Substitutions in a minibinder against a Chloroflexota F5/8 type C domain

The target is an F5/8 type C domain-containing protein from a Chloroflexota bacterium, and the sequence used here may be just one domain of it. Its binding site is the exposed edge of a β-strand, together with the neighbouring loops. All structures and binding outcomes below are computational predictions, and none comes from an assay.

Target sequence: MSAMRKRRLDQPKTAGEASALDLTRLATVAYSSEDPAHPVEHLVDGSAGPGGSRWAAAQPDTVEHIVVEFDRPQSVTRLAYEVEETERERTQEVHVEVSNDGGKTYRRVLVQEYTFSPGGATFQREDVRLEARDISHLRLTIVPNKHGSGVATLTSLRLYS

Starting binder, 92 residues: MTLEELLKQKKGRLKLKYKGKYFRVDSEVEETKKPIHYAIKIVRLGEDDVDDDDYDGEGNILYLRLSYLLKDKEEARKRAVEIIKEQMADFN

In the starting model, the binder's fourth strand lies along the target strand running from Arg107 to Thr115. Binder residues Tyr63, Arg65 and Ser67 form backbone hydrogen bonds with target residues Val109, Val111, Glu113 and Thr115, while the binder's second helix rests against Val111 and Glu113. Each step makes one substitution in the binder and is compared with the template, meaning the best design up to that point.

The first step is G59D. Gly59 sits in a binder loop and only grazes the target's Arg107. The prediction is that G59D strengthens binding to the target, and it enters the template. Asp59 forms a salt bridge with Arg107. Elsewhere, the binder's Glu86 gains a salt bridge with target Lys146, and its Arg79 loses one with target Glu113. The likely benefit is that position 59 now has a side chain with which to engage Arg107, where glycine offers none.

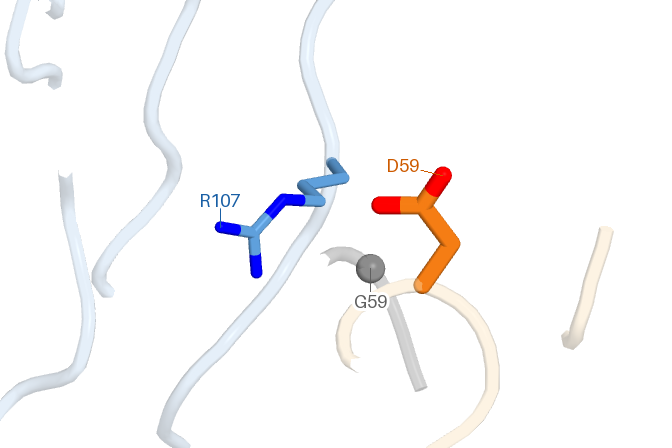
G59D beside target Arg107, with the old residue in gray, the new side chain in orange and target residues in blue. Here and below, any dashes link polar atoms that lie close in one sampled model; the text counts only contacts that most of the models share.

Next comes L62F. Leu62, on the binder's fourth strand, packs against target residues Arg108, Val109 and Leu110. Following L62F, the modelled complex shows severely impaired binding, so leucine stays. Phe62 keeps the same neighbours and also reaches Val111, while the salt bridge from binder Glu86 to target Lys146 disappears. The rigid ring is probably too bulky for this spot and shifts the way the two proteins sit together. Touching more of the target does not necessarily mean fitting it better.

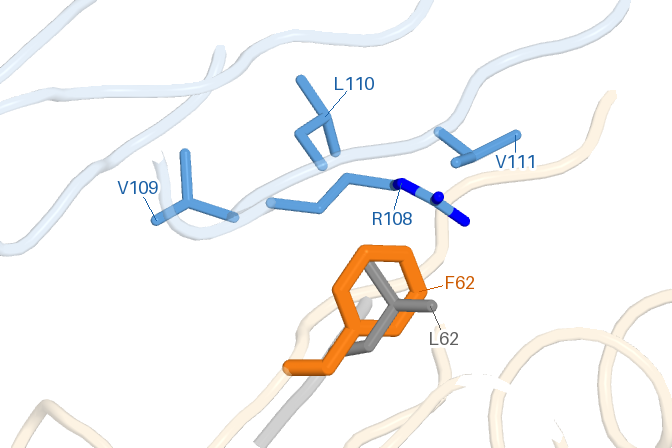
L62F with target residues Arg108, Val109, Leu110 and Val111.

Y63F removes the hydroxyl from the next residue along. The backbone of Tyr63 is hydrogen-bonded to the target's Val109 and Val111. If you make Y63F in this binder, predicted binding goes down, and the template keeps its tyrosine. Phe63 holds on to Val111 but loses the bond to Val109, which suggests that the strand pairing loosens at this end. The contacts do not explain why losing a side-chain hydroxyl should disturb a backbone bond.

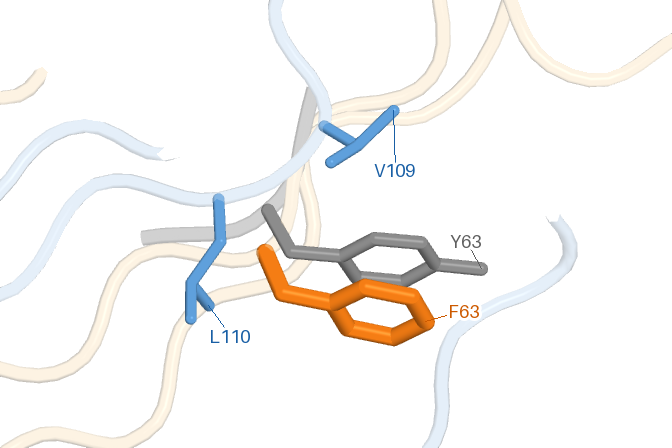
Y63F with target residues Val109 and Leu110.

L66P falls in the middle of the same binder strand, where Leu66 packs against target Glu113. In terms of predicted binding, L66P is a long way backward from the template, and it is dropped. The variant has no reliably modelled position on the target, so its contacts cannot be read. Proline lacks a backbone NH and fits poorly within a β-strand. Placed between Arg65 and Ser67, which both pair with the target's backbone, it probably distorts the edge that the binder docks with.

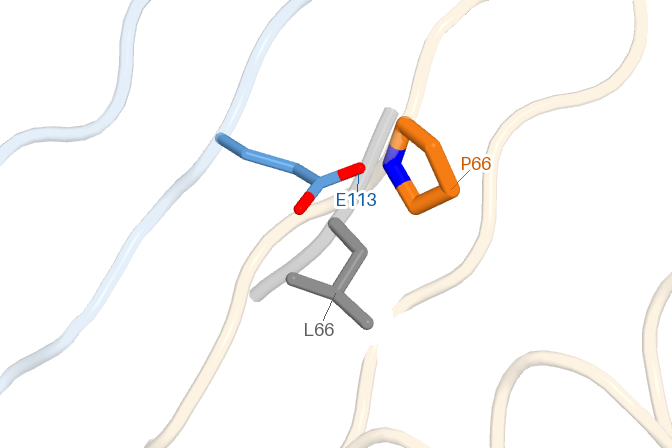
L66P beside target Glu113.

I83L is on the binder's second helix, where Ile83 packs against target Glu113. This substitution is predicted to strengthen binding, and the template now carries it along with G59D. Leu83 still touches Glu113 and also packs against Val111. Leucine is the same size as isoleucine but branches farther from the backbone, which seems to let it reach the valine's nonpolar surface without adding bulk. It is also generally more comfortable in a helix.

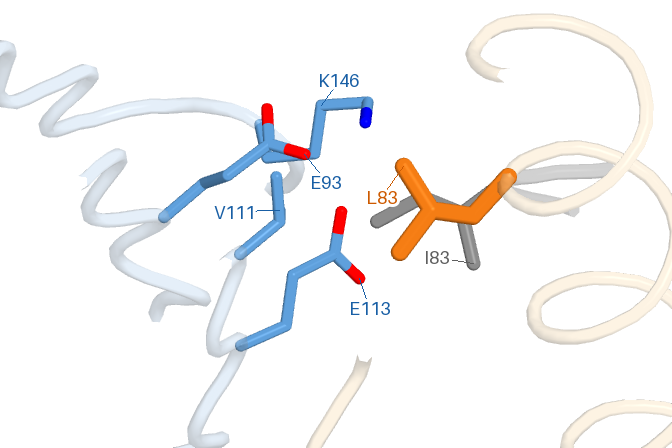
I83L with target residues Glu93, Val111, Glu113 and Lys146.

L62Y returns to the binder leucine that rests on the target's Arg108, Val109 and Leu110. Following L62Y, the complex is expected to show greatly impaired binding, and Leu62 is again retained. No dependable docking arrangement emerges for the tyrosine variant. Since phenylalanine also fares badly here, the likeliest reading is that the position cannot accommodate an aromatic ring, with or without a hydroxyl.

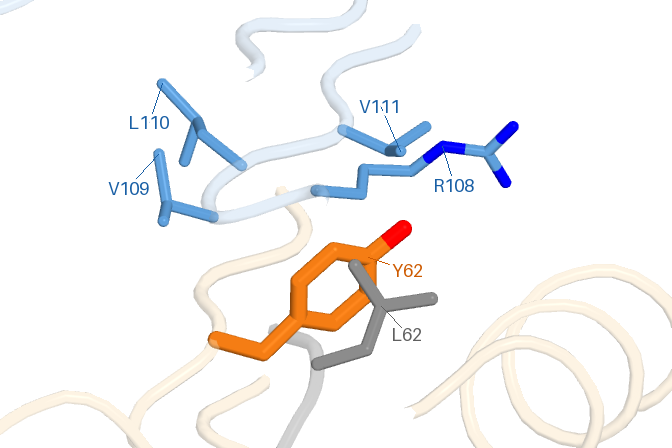
L62Y with target residues Arg108, Val109, Leu110 and Val111.

L83F puts a larger side chain on the helix, where the binder's Leu83 lies against target Val111 and Glu113. If you make L83F, computed binding goes down sharply, so the template is unchanged. Phe83 keeps Val111 but touches Glu93 in place of Glu113, and the binder's Tyr68 loses its hydrogen bond to Glu113. The ring appears to need more room than there is, disturbing the contacts around that glutamate. Of the three hydrophobic residues tried here, leucine seems to have the best combination of size and shape.

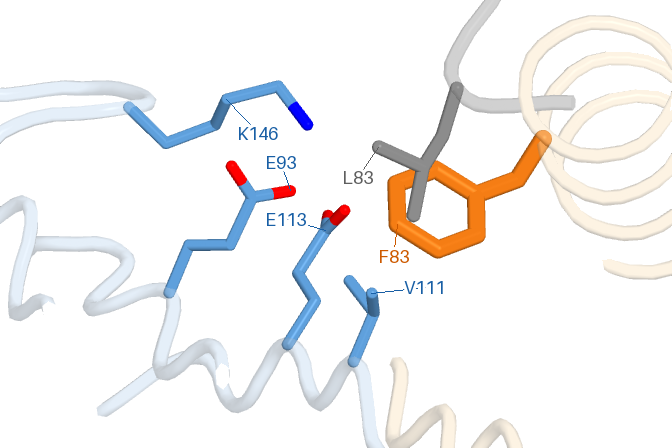
L83F with target residues Glu93, Val111, Glu113 and Lys146.

E58P changes a binder loop residue, Glu58, that touches the target's Glu131 and brings a like charge close to it. In terms of predicted binding, E58P is neither a gain nor a loss relative to the template, and it is not adopted. Pro58 only brushes Arg107 and Glu131. Removing the charge might be expected to help, but the repulsion may be weak in an exposed loop, or the relief may be offset by the lost packing.

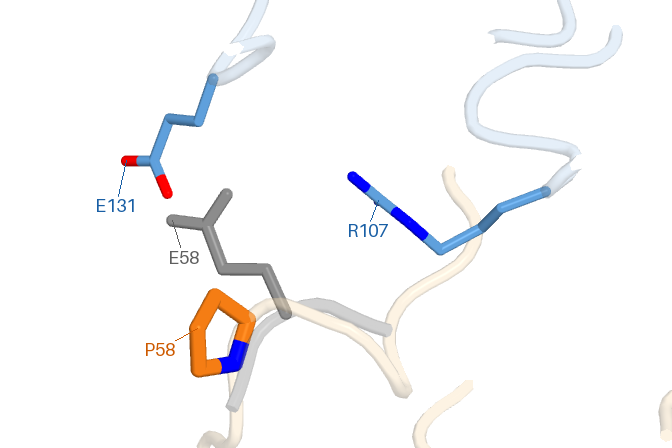
E58P with target residues Arg107 and Glu131.

P35R is on the binder's third strand. Pro35 touches target Ala121 in the starting model but has no consistent target contact in the current template. P35R is computed to strengthen binding, and it joins G59D and I83L in the template. Arg35 packs against Tyr114 and hydrogen-bonds to the backbone of Thr115. The binder's Leu69 also shifts from the target's Gly120 and Ala121 onto Thr115 and Ser117. The gain plausibly comes from a side chain long enough to reach Tyr114, and taking proline out of a strand may help too.

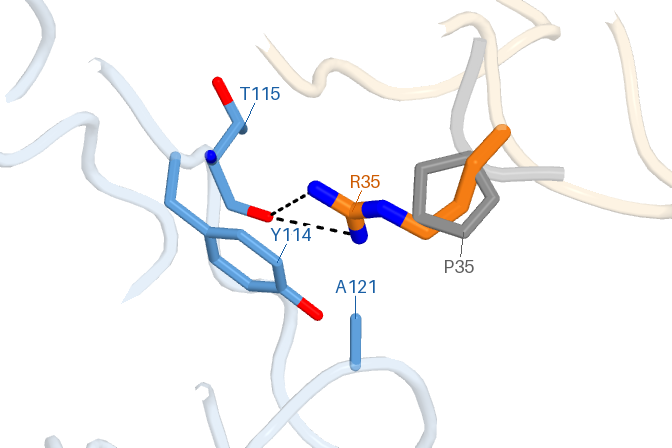
P35R with target residues Tyr114, Thr115 and Ala121.

R35F replaces that new binder arginine, with its packing on target Tyr114 and its hydrogen bond to Thr115. Following R35F, the modelled complex shows essentially unchanged binding, and Arg35 remains. Phe35 gives up the hydrogen bond but packs against Tyr114 and Ala121. Neither the positive charge nor the hydrogen bond therefore looks essential. Both residues replace proline with a large side chain lying against Tyr114, and that is probably what counts.

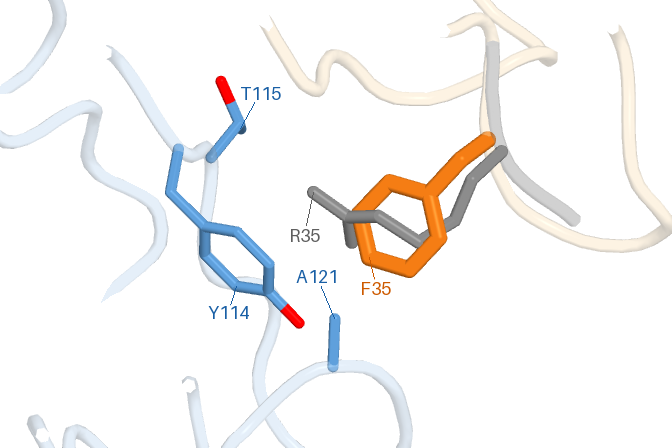
R35F with target residues Tyr114, Thr115 and Ala121.

D59Y changes the binder aspartate that forms a salt bridge with target Arg107. If you make D59Y, predicted binding stays about where it is, and the template keeps Asp59. Tyr59 packs against Arg107, an arrangement that commonly suits an aromatic ring and an arginine. This packing apparently makes up for the salt bridge, so the advantage over glycine seems to lie in engaging Arg107 by either means.

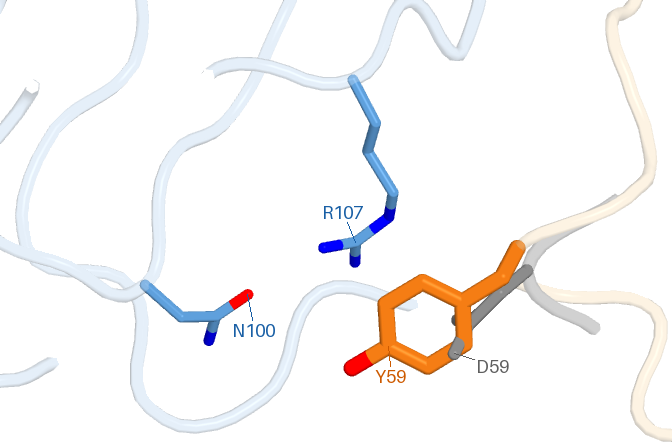
D59Y with target residues Asn100 and Arg107.

E58D shortens the binder's Glu58, whose negative charge lies near that of target Glu131. In terms of expected binding, E58D is level with the template, and it is not carried forward. Asp58 is no longer close to Glu131 and makes only glancing contact with Arg107. Two different substitutions have now relieved this pairing of like charges without benefit, which suggests that it costs little.

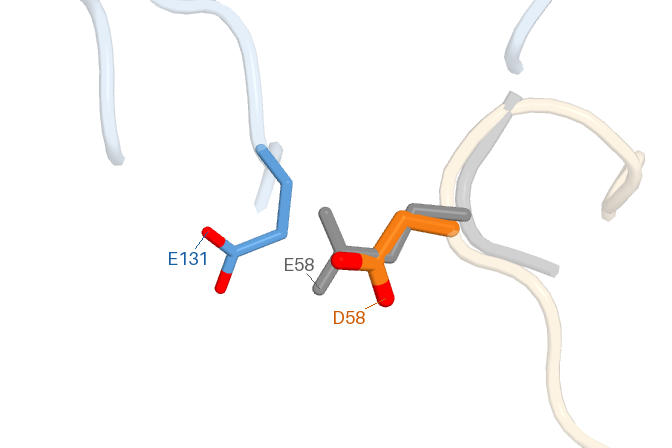
E58D beside target Glu131.

E86D shortens another glutamate, this one on the binder's second helix, where Glu86 forms a salt bridge with target Lys146. The models indicate that E86D leaves binding much as it is, and Glu86 is kept. Asp86 has no lasting contact with the target, presumably because it cannot reach the lysine. The salt bridge thus appears to contribute little, as is often the case when surface charges can be satisfied by water instead.

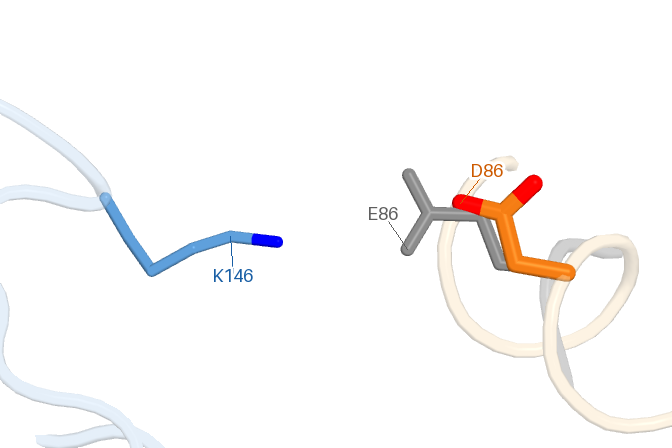
E86D beside target Lys146.

R65E reverses a charge on the binder's pairing strand. Arg65 forms backbone hydrogen bonds with target Val111 and Glu113, and it packs against Gln112. Following R65E, the complex is predicted to bind about as well as before, so Arg65 stays. Glu65 preserves the backbone bonds, packs against Leu110 and hydrogen-bonds to Gln112, though it also comes near the negatively charged Glu126. The side-chain gains and penalties may cancel, but the simpler inference is that this position works mainly through its backbone.

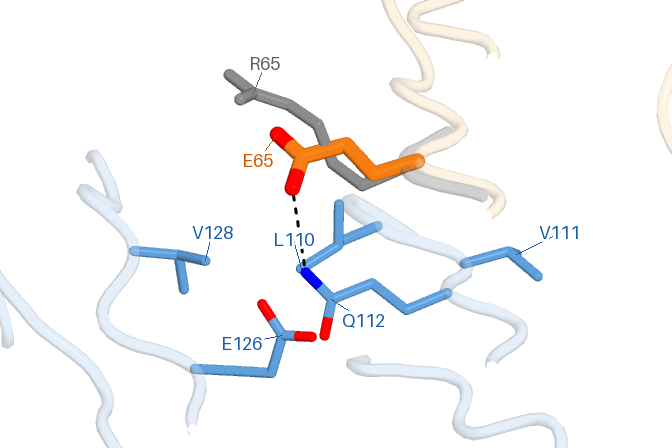
R65E with target residues Leu110, Val111, Gln112, Glu126 and Val128.

R79Y is on the binder's second helix. In the template, Arg79 packs against the target's loop residue His147 and hydrogen-bonds to it. If you make R79Y, modelled binding stays put, and the template does not change. Tyr79 retains the packing on His147 without the hydrogen bond. Either the ring compensates for that bond, or the bond is worth little to begin with.

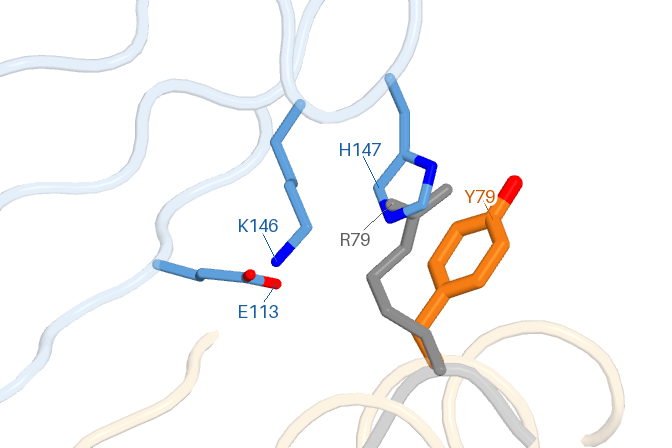
R79Y with target residues Glu113, Lys146 and His147.

R79Q puts a smaller, neutral side chain in place of the same binder arginine that touches target His147. In terms of predicted binding, R79Q is no better or worse than the template, and it is left out. Gln79 leaves His147 and hydrogen-bonds to Glu113. Elsewhere, binder Glu58 and Lys71 gain salt bridges with target Arg133 and Glu89, respectively, with no net benefit. Arginine, tyrosine and glutamine all perform alike here, so no particular contact from this position seems to be required.

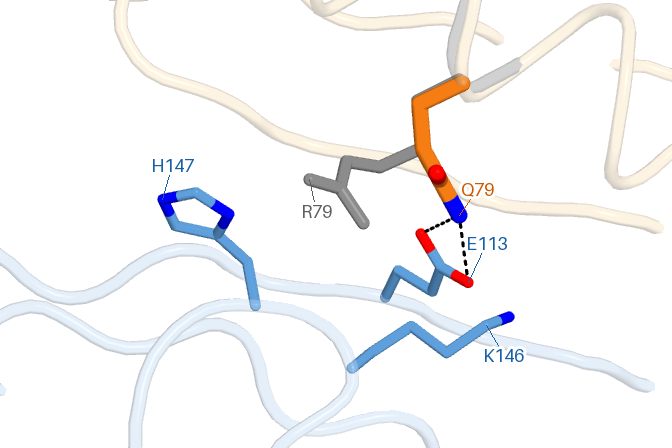
R79Q with target residues Glu113, Lys146 and His147.

The best design overall carries P35R, G59D and I83L. It is predicted to bind far better than the starting binder, and its interface is modelled with confidence.

Best binder sequence: MTLEELLKQKKGRLKLKYKGKYFRVDSEVEETKKRIHYAIKIVRLGEDDVDDDDYDGEDNILYLRLSYLLKDKEEARKRAVELIKEQMADFN

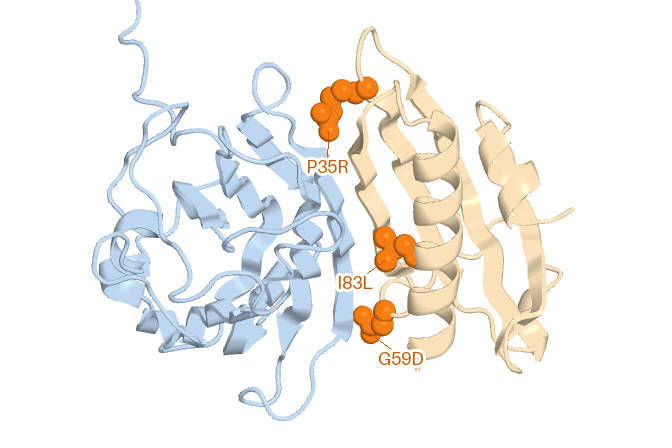
The whole final complex, with the target in pale blue, the binder in pale orange and the side chains that differ from the start as orange spheres.

For this target, the predictions favor a regular binder strand paired with the stretch from Val109 to Thr115, using the backbone of binder positions 63, 65 and 67. Along that strand they favor leucine at 62, tyrosine over phenylalanine at 63 and leucine over proline at 66. On the helix, leucine at 83 is the preferred fit against target Val111 and Glu113. Toward the two ends of the site, they favor side chains that reach the target: aspartate or tyrosine at 59 for Arg107, and arginine or phenylalanine at 35 for Tyr114.

Binder positions 58, 65, 79 and 86 tolerate the substitutions tried, and adjusting their charges or polar contacts brings no predicted gain. The changes to avoid above all are aromatic rings at 62 or 83 and proline in the middle of the pairing strand, each of which carries a large predicted loss of binding.